# Refining a minibinder against single-stranded DNA-binding protein

The target, single-stranded DNA-binding protein: MNDIKLLGRLTGNPELKQSASGRVYAWFTVAVPRQNNREEADFIRCVAFDKLAQAIAQHCGKGRQVLAHGRLQVSTSTDAATQQTRYHHTVVVSNTHFLHDPNRATAAA

The starting minibinder, 73 residues long: SKARALLEEFERRAAEAIASGKRSDLRRVKNTAMGEAQDFFDEHEGGSEEEIELAGELMDRVIAFWIDYLDFS

Structure prediction before any mutation:
């Protein structure tokens, strides 16, 4: 079982992007306050695809509070100087609840 | 630049993994490249406009590879 839930705020404005095959995605960071010190946060890298990515890009901007559900994906890098393995974590989001004011519609053209 | 070198190395490794046809090669390239991109992006948040743009491009190229060749699995 690999299941992650994050309650936090976006650190920037997510942008909707497109892969070579035409699939859409968005990547963004969620700041999750620490329980033992609410002045500190963990910064969690997230990625969303398809309709969810569209919804996030449309409804979210910097500071938007969300409840993100997903799975943890691990990746690695090697420090060239020390040859030590570094571990990185990305949450692949499968569902999002937008907890901010629901009347934040896009300004009418 | 360092970002351009990373992009070129990623493209080379991605092409080799695609040519091999092995899912394990594709997954290894994605996992390593994602970590390298995240390191680079974090290191250059306060960098020049060019470095910031290249860091974002590296992230985008690796995520697009993940989608297209691994169905983000």
């Amino acid at each position: 079982m690999n299941d992650i839930k994050l309650l936090g705020r976006l650190t920037g404005n997510p942008e909707l992007k497109q892969s070579a095959s035409g699939r859409v995605y968005a990547w963004f960071t969620v700041a999750v306050p620490r329980q033992n010190n609410r002045e500190e946060a963990d910064f969690i890298r997230c990625v969303a695809f398809d309709k969810l990515a569209q919804a996030i890009a449309q409804h979210c901007g910097k500071g938007r509070q969300v409840l993100a559900h997903g799975r943890l994906q691990v990746s690695t890098s090697t420090d060239a100087a020390t040859q030590q393995t570094r571990y990185h974590h990305t949450v692949v989001v499968s569902n999002t609840h937008f907890l901010h004011d629901p009347n934040r519609a896009t300004a009418a053209a | 630049s360092k970002a351009r070198a990373l992009l070129e190395e990623f493209e080379r490794r991605a092409a080799e993994a695609i040519a091999s046809g092995k899912r394990s090669d594709l997954r290894r390239v994605k996992n390593t490249a994602m970590g390298e991109a995240q390191d680079f992006f974090d290191e250059h948040e306060g960098g020049s406009e060019e470095e910031i743009e290249l860091a974002g491009e590296l992230m985008d190229r690796v995520i697009a590879f993940w989608i297209d060749y691994l169905d983000f699995s």

The site lies mostly on the target's β-strands. The binder's helix 2 faces a polar patch that includes Arg45, Ser75, Ser77, Arg86 and His88. Helix 3 covers the target's Tyr25, Trp27, Val47 and Phe49, with Lys17, Ser19 and Ser21 nearby. All structures and outcomes described here are computed predictions rather than laboratory measurements.

Each variant is built on the template, meaning the best design so far, and compared with it.

## 1. Thr32→Tyr and Met59→Gly

Q: What happens when the binder takes Thr32→Tyr in helix 2 and Met59→Gly in helix 3?

A: Predicted binding is greatly reduced, and the variant cannot be placed reliably on the target. In the template, Met59 rests against the target's Trp27, while Thr32 only grazes its Thr76. Glycine would remove that packing and may loosen the helix, although the bulky tyrosine could also contribute.

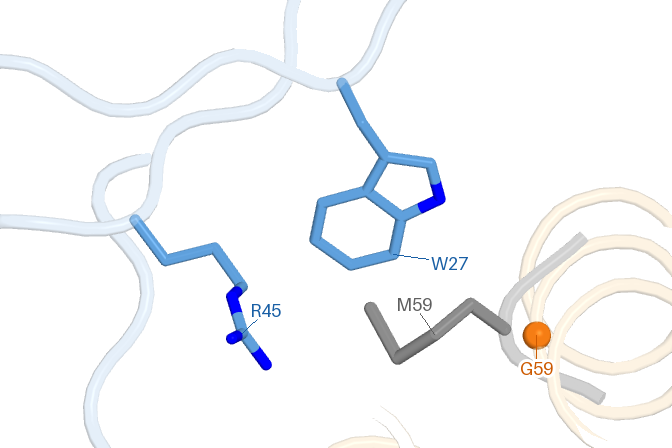
Met59→Gly beside target Trp27 and Arg45, with the old side chain in gray, the new residue in orange and target residues in blue. In every panel, a dashed line is a polar contact in that particular model; the discussion ignores those that don't recur across predictions.

## 2. Asp39→Gln and Phe72→Lys

Q: How does Asp39→Gln in helix 2 fare alongside Phe72→Lys in the binder's tail?

A: Predicted binding is essentially unchanged, so the template stays. Gln39 keeps the hydrogen bond to target Ser77 but gives up the one to His88 and the salt bridge with Arg86. Lys72 loses the contacts with target Phe49 and Arg71. New contacts elsewhere, including binder Asp71 against Phe49, may compensate.

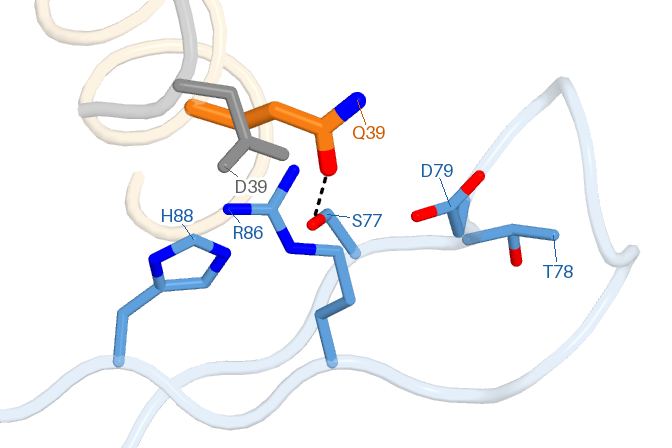
Asp39→Gln with target Ser77, Arg86 and His88.

## 3. Gly56→Thr

Q: What does Gly56→Thr do in helix 3?

A: This variant is expected to be a stronger binder and becomes the template. Glycine hardly reaches the target's Trp27, whereas threonine packs against it. A side chain here probably helps by covering more of the aromatic ring.

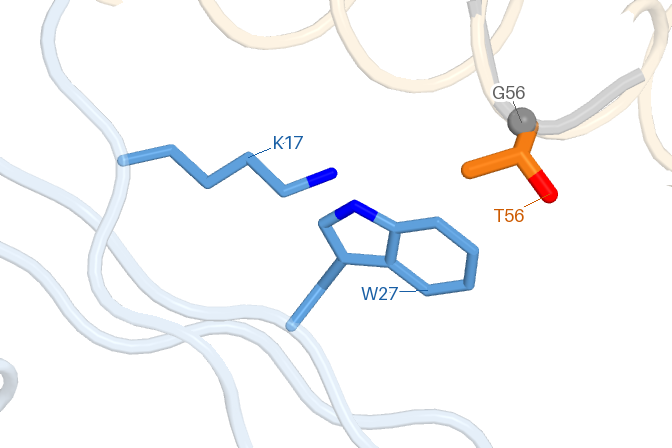
Gly56→Thr with target Lys17 and Trp27.

## 4. Asp60→Ser

Q: One turn along helix 3, what follows from Asp60→Ser?

A: The modelled interaction gets weaker. Asp60 forms a salt bridge with target Lys17 and hydrogen bonds with Tyr25 and Trp27. Serine retains the Trp27 bond and a backbone bond to Tyr25, but loses Lys17 and the other Tyr25 bond. The missing carboxylate is the likely cost.

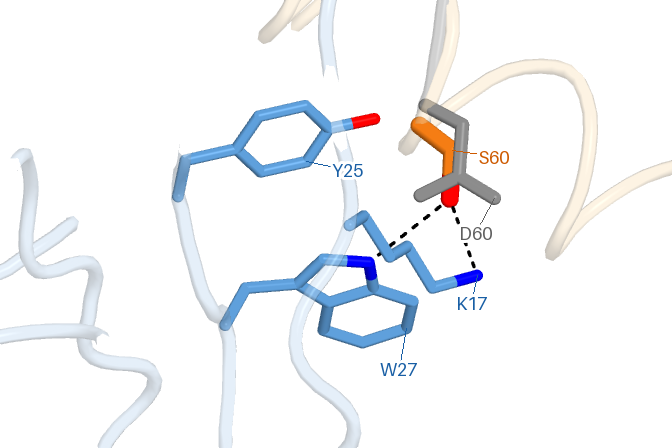
Asp60→Ser with target Lys17, Tyr25 and Trp27.

## 5. Glu43→Asp and Thr56→Glu

Q: What comes of pairing Glu43→Asp in helix 2 with Thr56→Glu in helix 3?

A: Predicted binding stays about level, and neither replacement is kept. Asp43 still pairs with target Arg86, and Glu56 lies against target Trp27 as threonine does. This suggests that more than one kind of side chain can supply the packing at position 56.

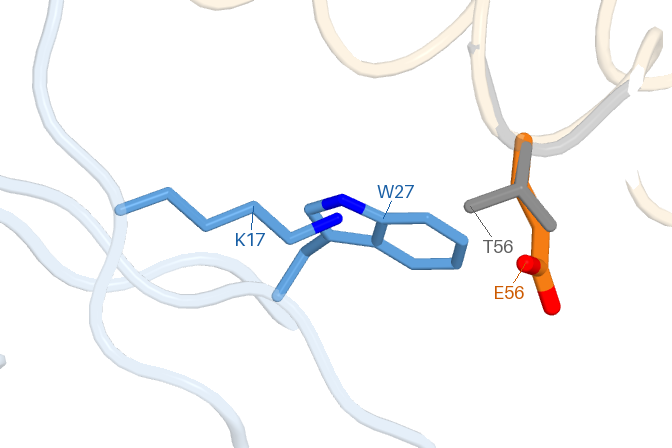
Thr56→Glu with target Lys17 and Trp27.

## 6. Asp39→Ile and Ile63→Val

Q: How does the complex respond to Asp39→Ile in helix 2 and Ile63→Val in helix 3?

A: The pair is predicted to destabilize the complex severely, leaving no dependable binding arrangement. Isoleucine cannot reproduce Asp39's polar bonds to target Ser77, Arg86 and His88. Valine shortens a side chain that nestles among target Tyr25, Trp27 and Val47. Either or both could be responsible.

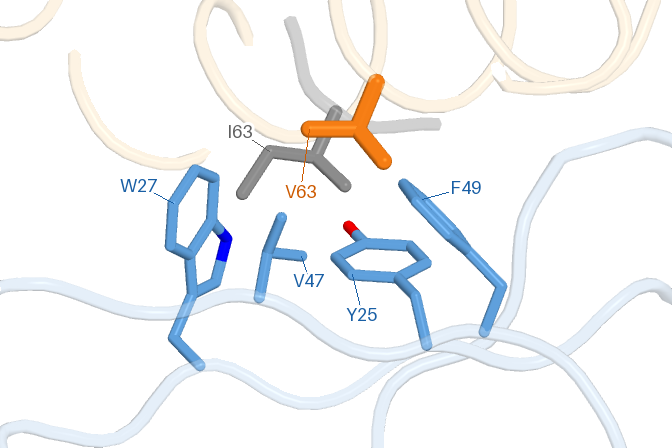
Ile63→Val with target Tyr25, Trp27, Val47 and Phe49.

## 7. Asp39→Arg

Q: What if Asp39→Arg reverses a charge on helix 2?

A: Predicted binding is about the same, and the template keeps aspartate. Arginine gives up the bonds to target Ser77, Arg86 and His88, and brings a positive charge near Arg86. However, it finds a salt bridge with target Asp79 and a hydrogen bond to the Thr78 backbone, which plausibly offset those costs.

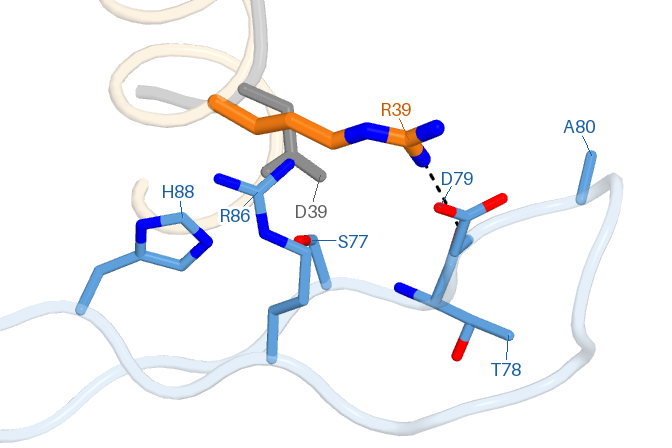
Asp39→Arg with target Ser77, Thr78, Asp79 and Arg86.

## 8. Ile67→Pro

Q: What is the effect of Ile67→Pro, late in helix 3?

A: The variant is a far poorer predicted binder, with no trustworthy placement on the target. Ile67 lies against target Arg23, Tyr25 and Phe49. Proline lacks the backbone NH that helices use for hydrogen bonding, so it probably distorts this segment as well as changing its packing.

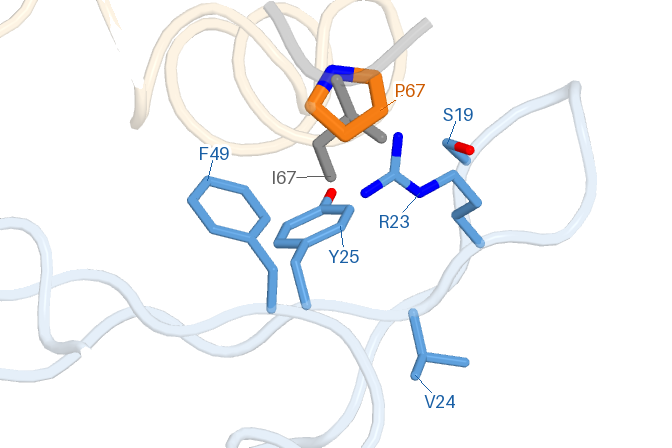
Ile67→Pro, overlaid on the template's pose, with target Arg23, Tyr25 and Phe49.

## 9. Gln38→Asn and Asp39→Glu

Q: What happens when Gln38→Asn shortens one side chain of helix 2 and Asp39→Glu lengthens the next?

A: The modelled interaction gets much stronger, and both replacements enter the template. Where Gln38 simply leans on target Arg45 and His88, Asn38 hydrogen-bonds to Arg45, Ser75 and Thr90. Glu39 keeps the bonds to target Ser77 and Arg86, while binder Asp42 takes over hydrogen bonding to His88. The new lengths seem to fit this polar patch better, though neither replacement can be credited separately.

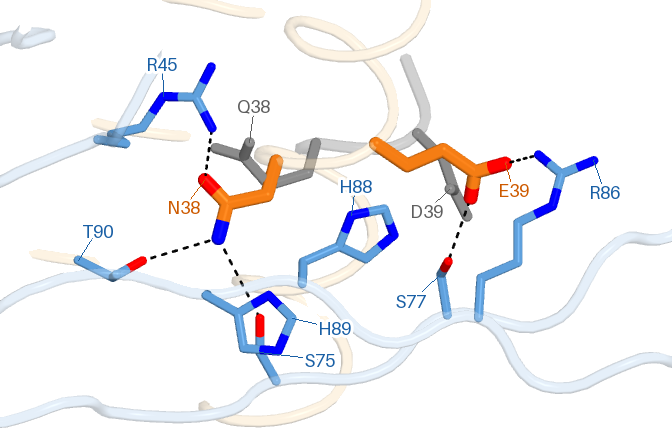
Gln38→Asn and Asp39→Glu with target Arg45, Ser75, Ser77, Arg86, His88 and Thr90.

## 10. Asn38→His and Ile67→Val

Q: How do Asn38→His in helix 2 and Ile67→Val in helix 3 fare together?

A: Predicted binding is reduced. His38 keeps the hydrogen bond to target Thr90 but loses those to Arg45 and Ser75. Val67 still touches target Arg23 and Phe49, so the thinner polar network is the likelier cause.

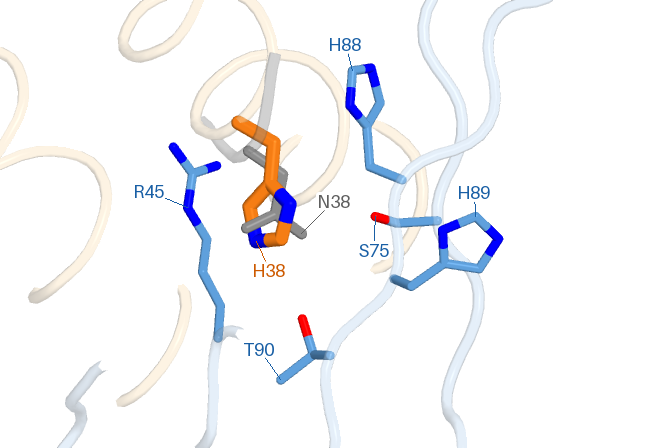
Asn38→His with target Arg45, Ser75, His88 and Thr90.

## 11. Glu36→His and Asn38→Tyr

Q: What do Glu36→His and Asn38→Tyr bring to helix 2?

A: This variant is expected to be a much weaker binder. Tyr38 hydrogen-bonds to target Thr90 but not to Arg45 or Ser75, and His36 loses glutamate's faint contact with target Thr76 through Thr78. A ring may be too bulky for the network around position 38, although His36 could share the blame.

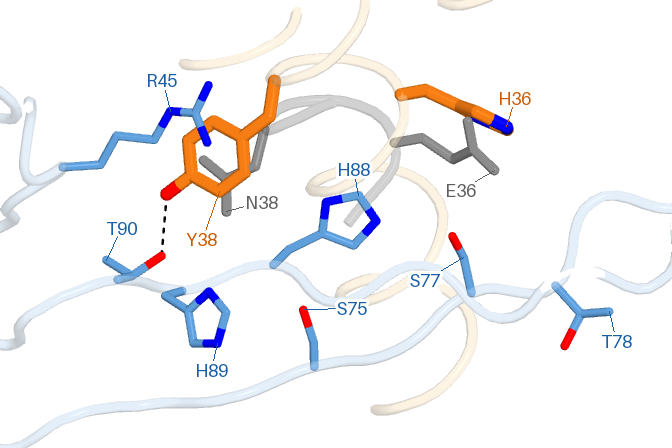
Asn38→Tyr and Glu36→His with target Arg45, Ser75, Ser77, Thr78 and Thr90.

## 12. Gly47→Ala and Ser73→Gln

Q: What results from Gly47→Ala in a binder loop and Ser73→Gln at the chain's end?

A: Predicted binding is improved, and both are carried forward. Position 47 has no lasting target contact before or after. The binder's new Gln73 brushes target Arg71, as serine does, and also the target's own Gln73. Such light contacts do not explain the gain.

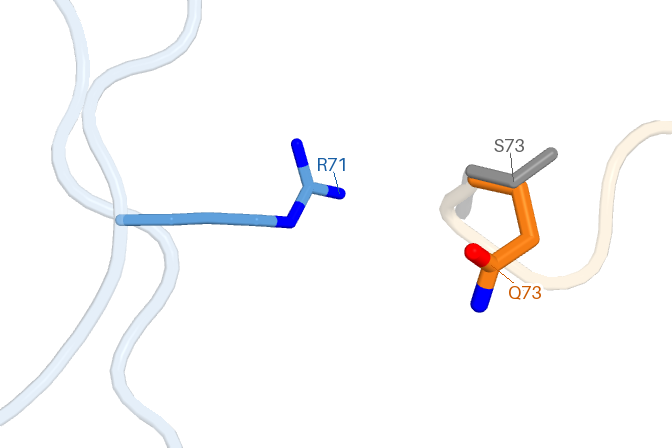
Ser73→Gln with target Arg71.

## 13. Thr32→His and Asp60→His

Q: What if helices 2 and 3 each take a histidine, through Thr32→His and Asp60→His?

A: The result is a poorer predicted binder. Position 32 skims target Thr76 either way. His60 bonds to target Tyr25 and sits against Lys17 and Trp27, but lacks the Lys17 salt bridge and Trp27 hydrogen bond. As with serine, the loss of negative charge probably matters.

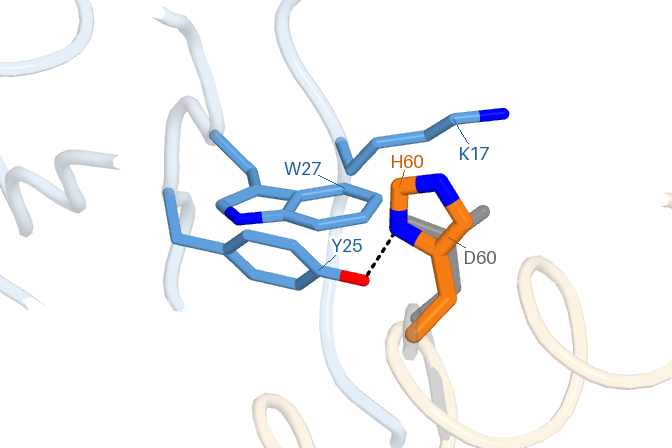
Asp60→His with target Lys17, Tyr25 and Trp27.

## 14. Asp68→Leu

Q: How does Asp68→Leu, near the end of helix 3, affect the complex?

A: It is predicted to destabilize the complex greatly. Asp68 hydrogen-bonds to target Ser19 and Ser21 and to the backbone of Ala20 and Ser21. Leucine's side chain cannot accept such bonds and finds no steady partner. Binder Phe72 also loses its contacts, suggesting that Asp68 anchors this end of the interface.

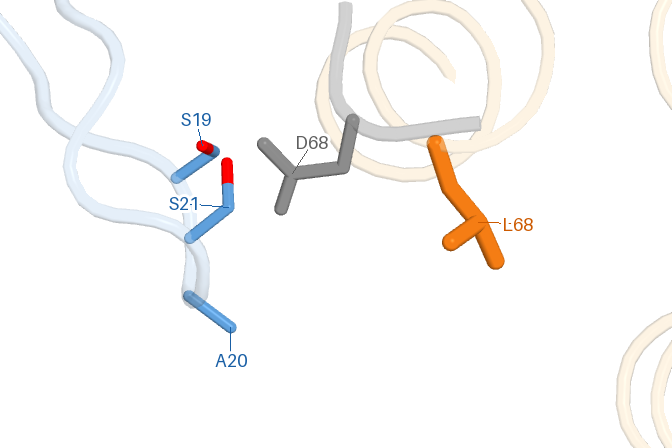
Asp68→Leu with target Ser19, Ala20 and Ser21.

## 15. Asn31→Thr and Asn38→Pro

Q: What follows from Asn31→Thr and Asn38→Pro in helix 2?

A: The modelled interaction gets far weaker, and the binder's position becomes uncertain. In the template, Asn31 touches target Ser75 and bonds to Thr76, while Asn38 links target Arg45, Ser75 and Thr90. Proline cannot make those links and may bend the helix, but threonine's share is unknown.

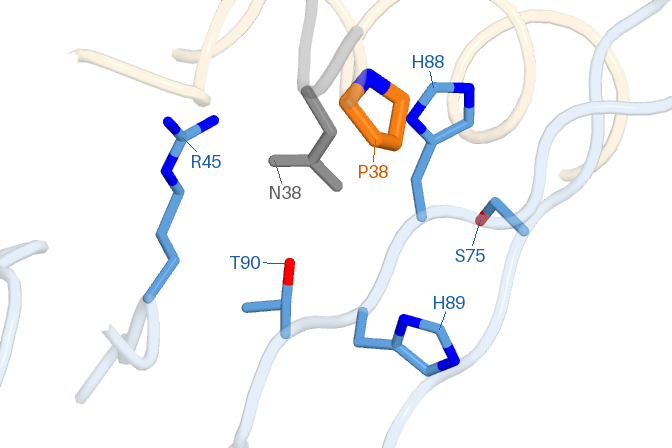
Asn38→Pro with target Arg45, Ser75, His88 and Thr90.

## 16. Glu39→Gln and Asp60→Ser

Q: How does the binder fare with Glu39→Gln in helix 2 and Asp60→Ser in helix 3?

A: Predicted binding is sharply reduced. The salt bridges to target Arg86 and Lys17 disappear, although Gln39 still bonds to target Ser77 and Ser60 hydrogen-bonds to Lys17. Binder Asn38 also loses its bond to target Thr90. Asp60→Ser is unfavorable alone in variant 4, so it probably explains part of the drop.

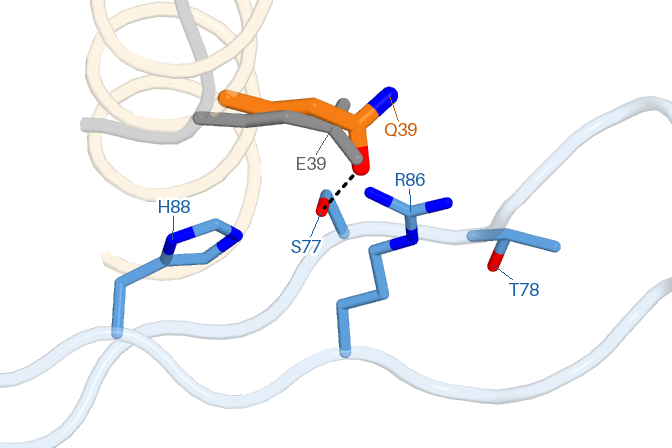
Glu39→Gln with target Ser77, Arg86 and His88.

## 17. Glu43→Asp

Q: What does Glu43→Asp in helix 2 do by itself?

A: Predicted binding is practically unchanged, and the template keeps glutamate. The shorter aspartate loses the salt bridge with target Arg86, which suggests that this bridge adds little, perhaps because binder Glu39 already pairs with that arginine.

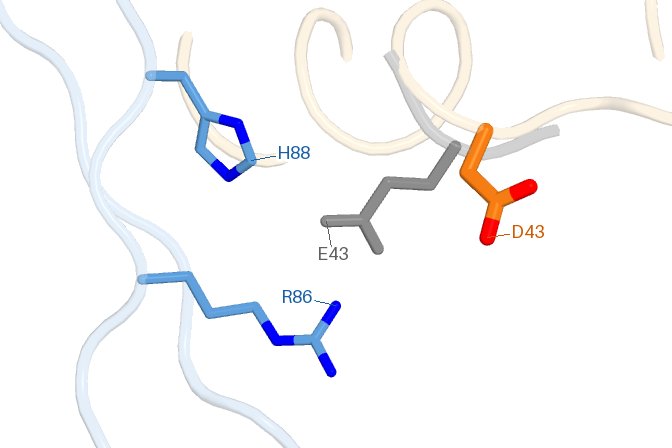
Glu43→Asp with target Arg86 and His88.

## What this target wants from a binder

The best design overall carries Gln38→Asn, Asp39→Glu, Gly47→Ala, Gly56→Thr and Ser73→Gln. It is a far better predicted binder than the start, with a confidently modelled interface.

Its sequence: SKARALLEEFERRAAEAIASGKRSDLRRVKNTAMGEANEFFDEHEGASEEEIELATELMDRVIAFWIDYLDFQ

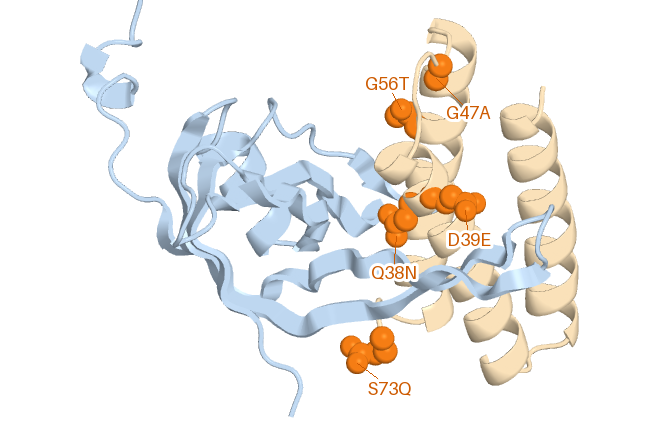
The whole final complex, with the target pale blue, the binder pale orange and side chains that differ from the start as orange spheres.

On helix 2, the predictions favor polar side chains of suitable length: a compact asparagine at 38 to link target Arg45, Ser75 and Thr90, paired with glutamate at 39 facing Ser77 and Arg86. Position 39 accepts other polar residues in some settings, and position 43 takes either acid.

On helix 3, they favor a side chain at 56 that reaches target Trp27. The best design also retains hydrophobic Met59, Ile63, Trp66 and Ile67 over the target's aromatic patch, though their individual packing contributions are not isolated. Two aspartates are favored beside this surface, at 60 for target Lys17 and at 68 for Ser19 through Ser21.

The predictions argue against replacing those aspartates with uncharged residues or putting proline in the interface helices. Less certainly, because the evidence comes from paired replacements, they also disfavor rings at 38 and smaller side chains at 59 or 63.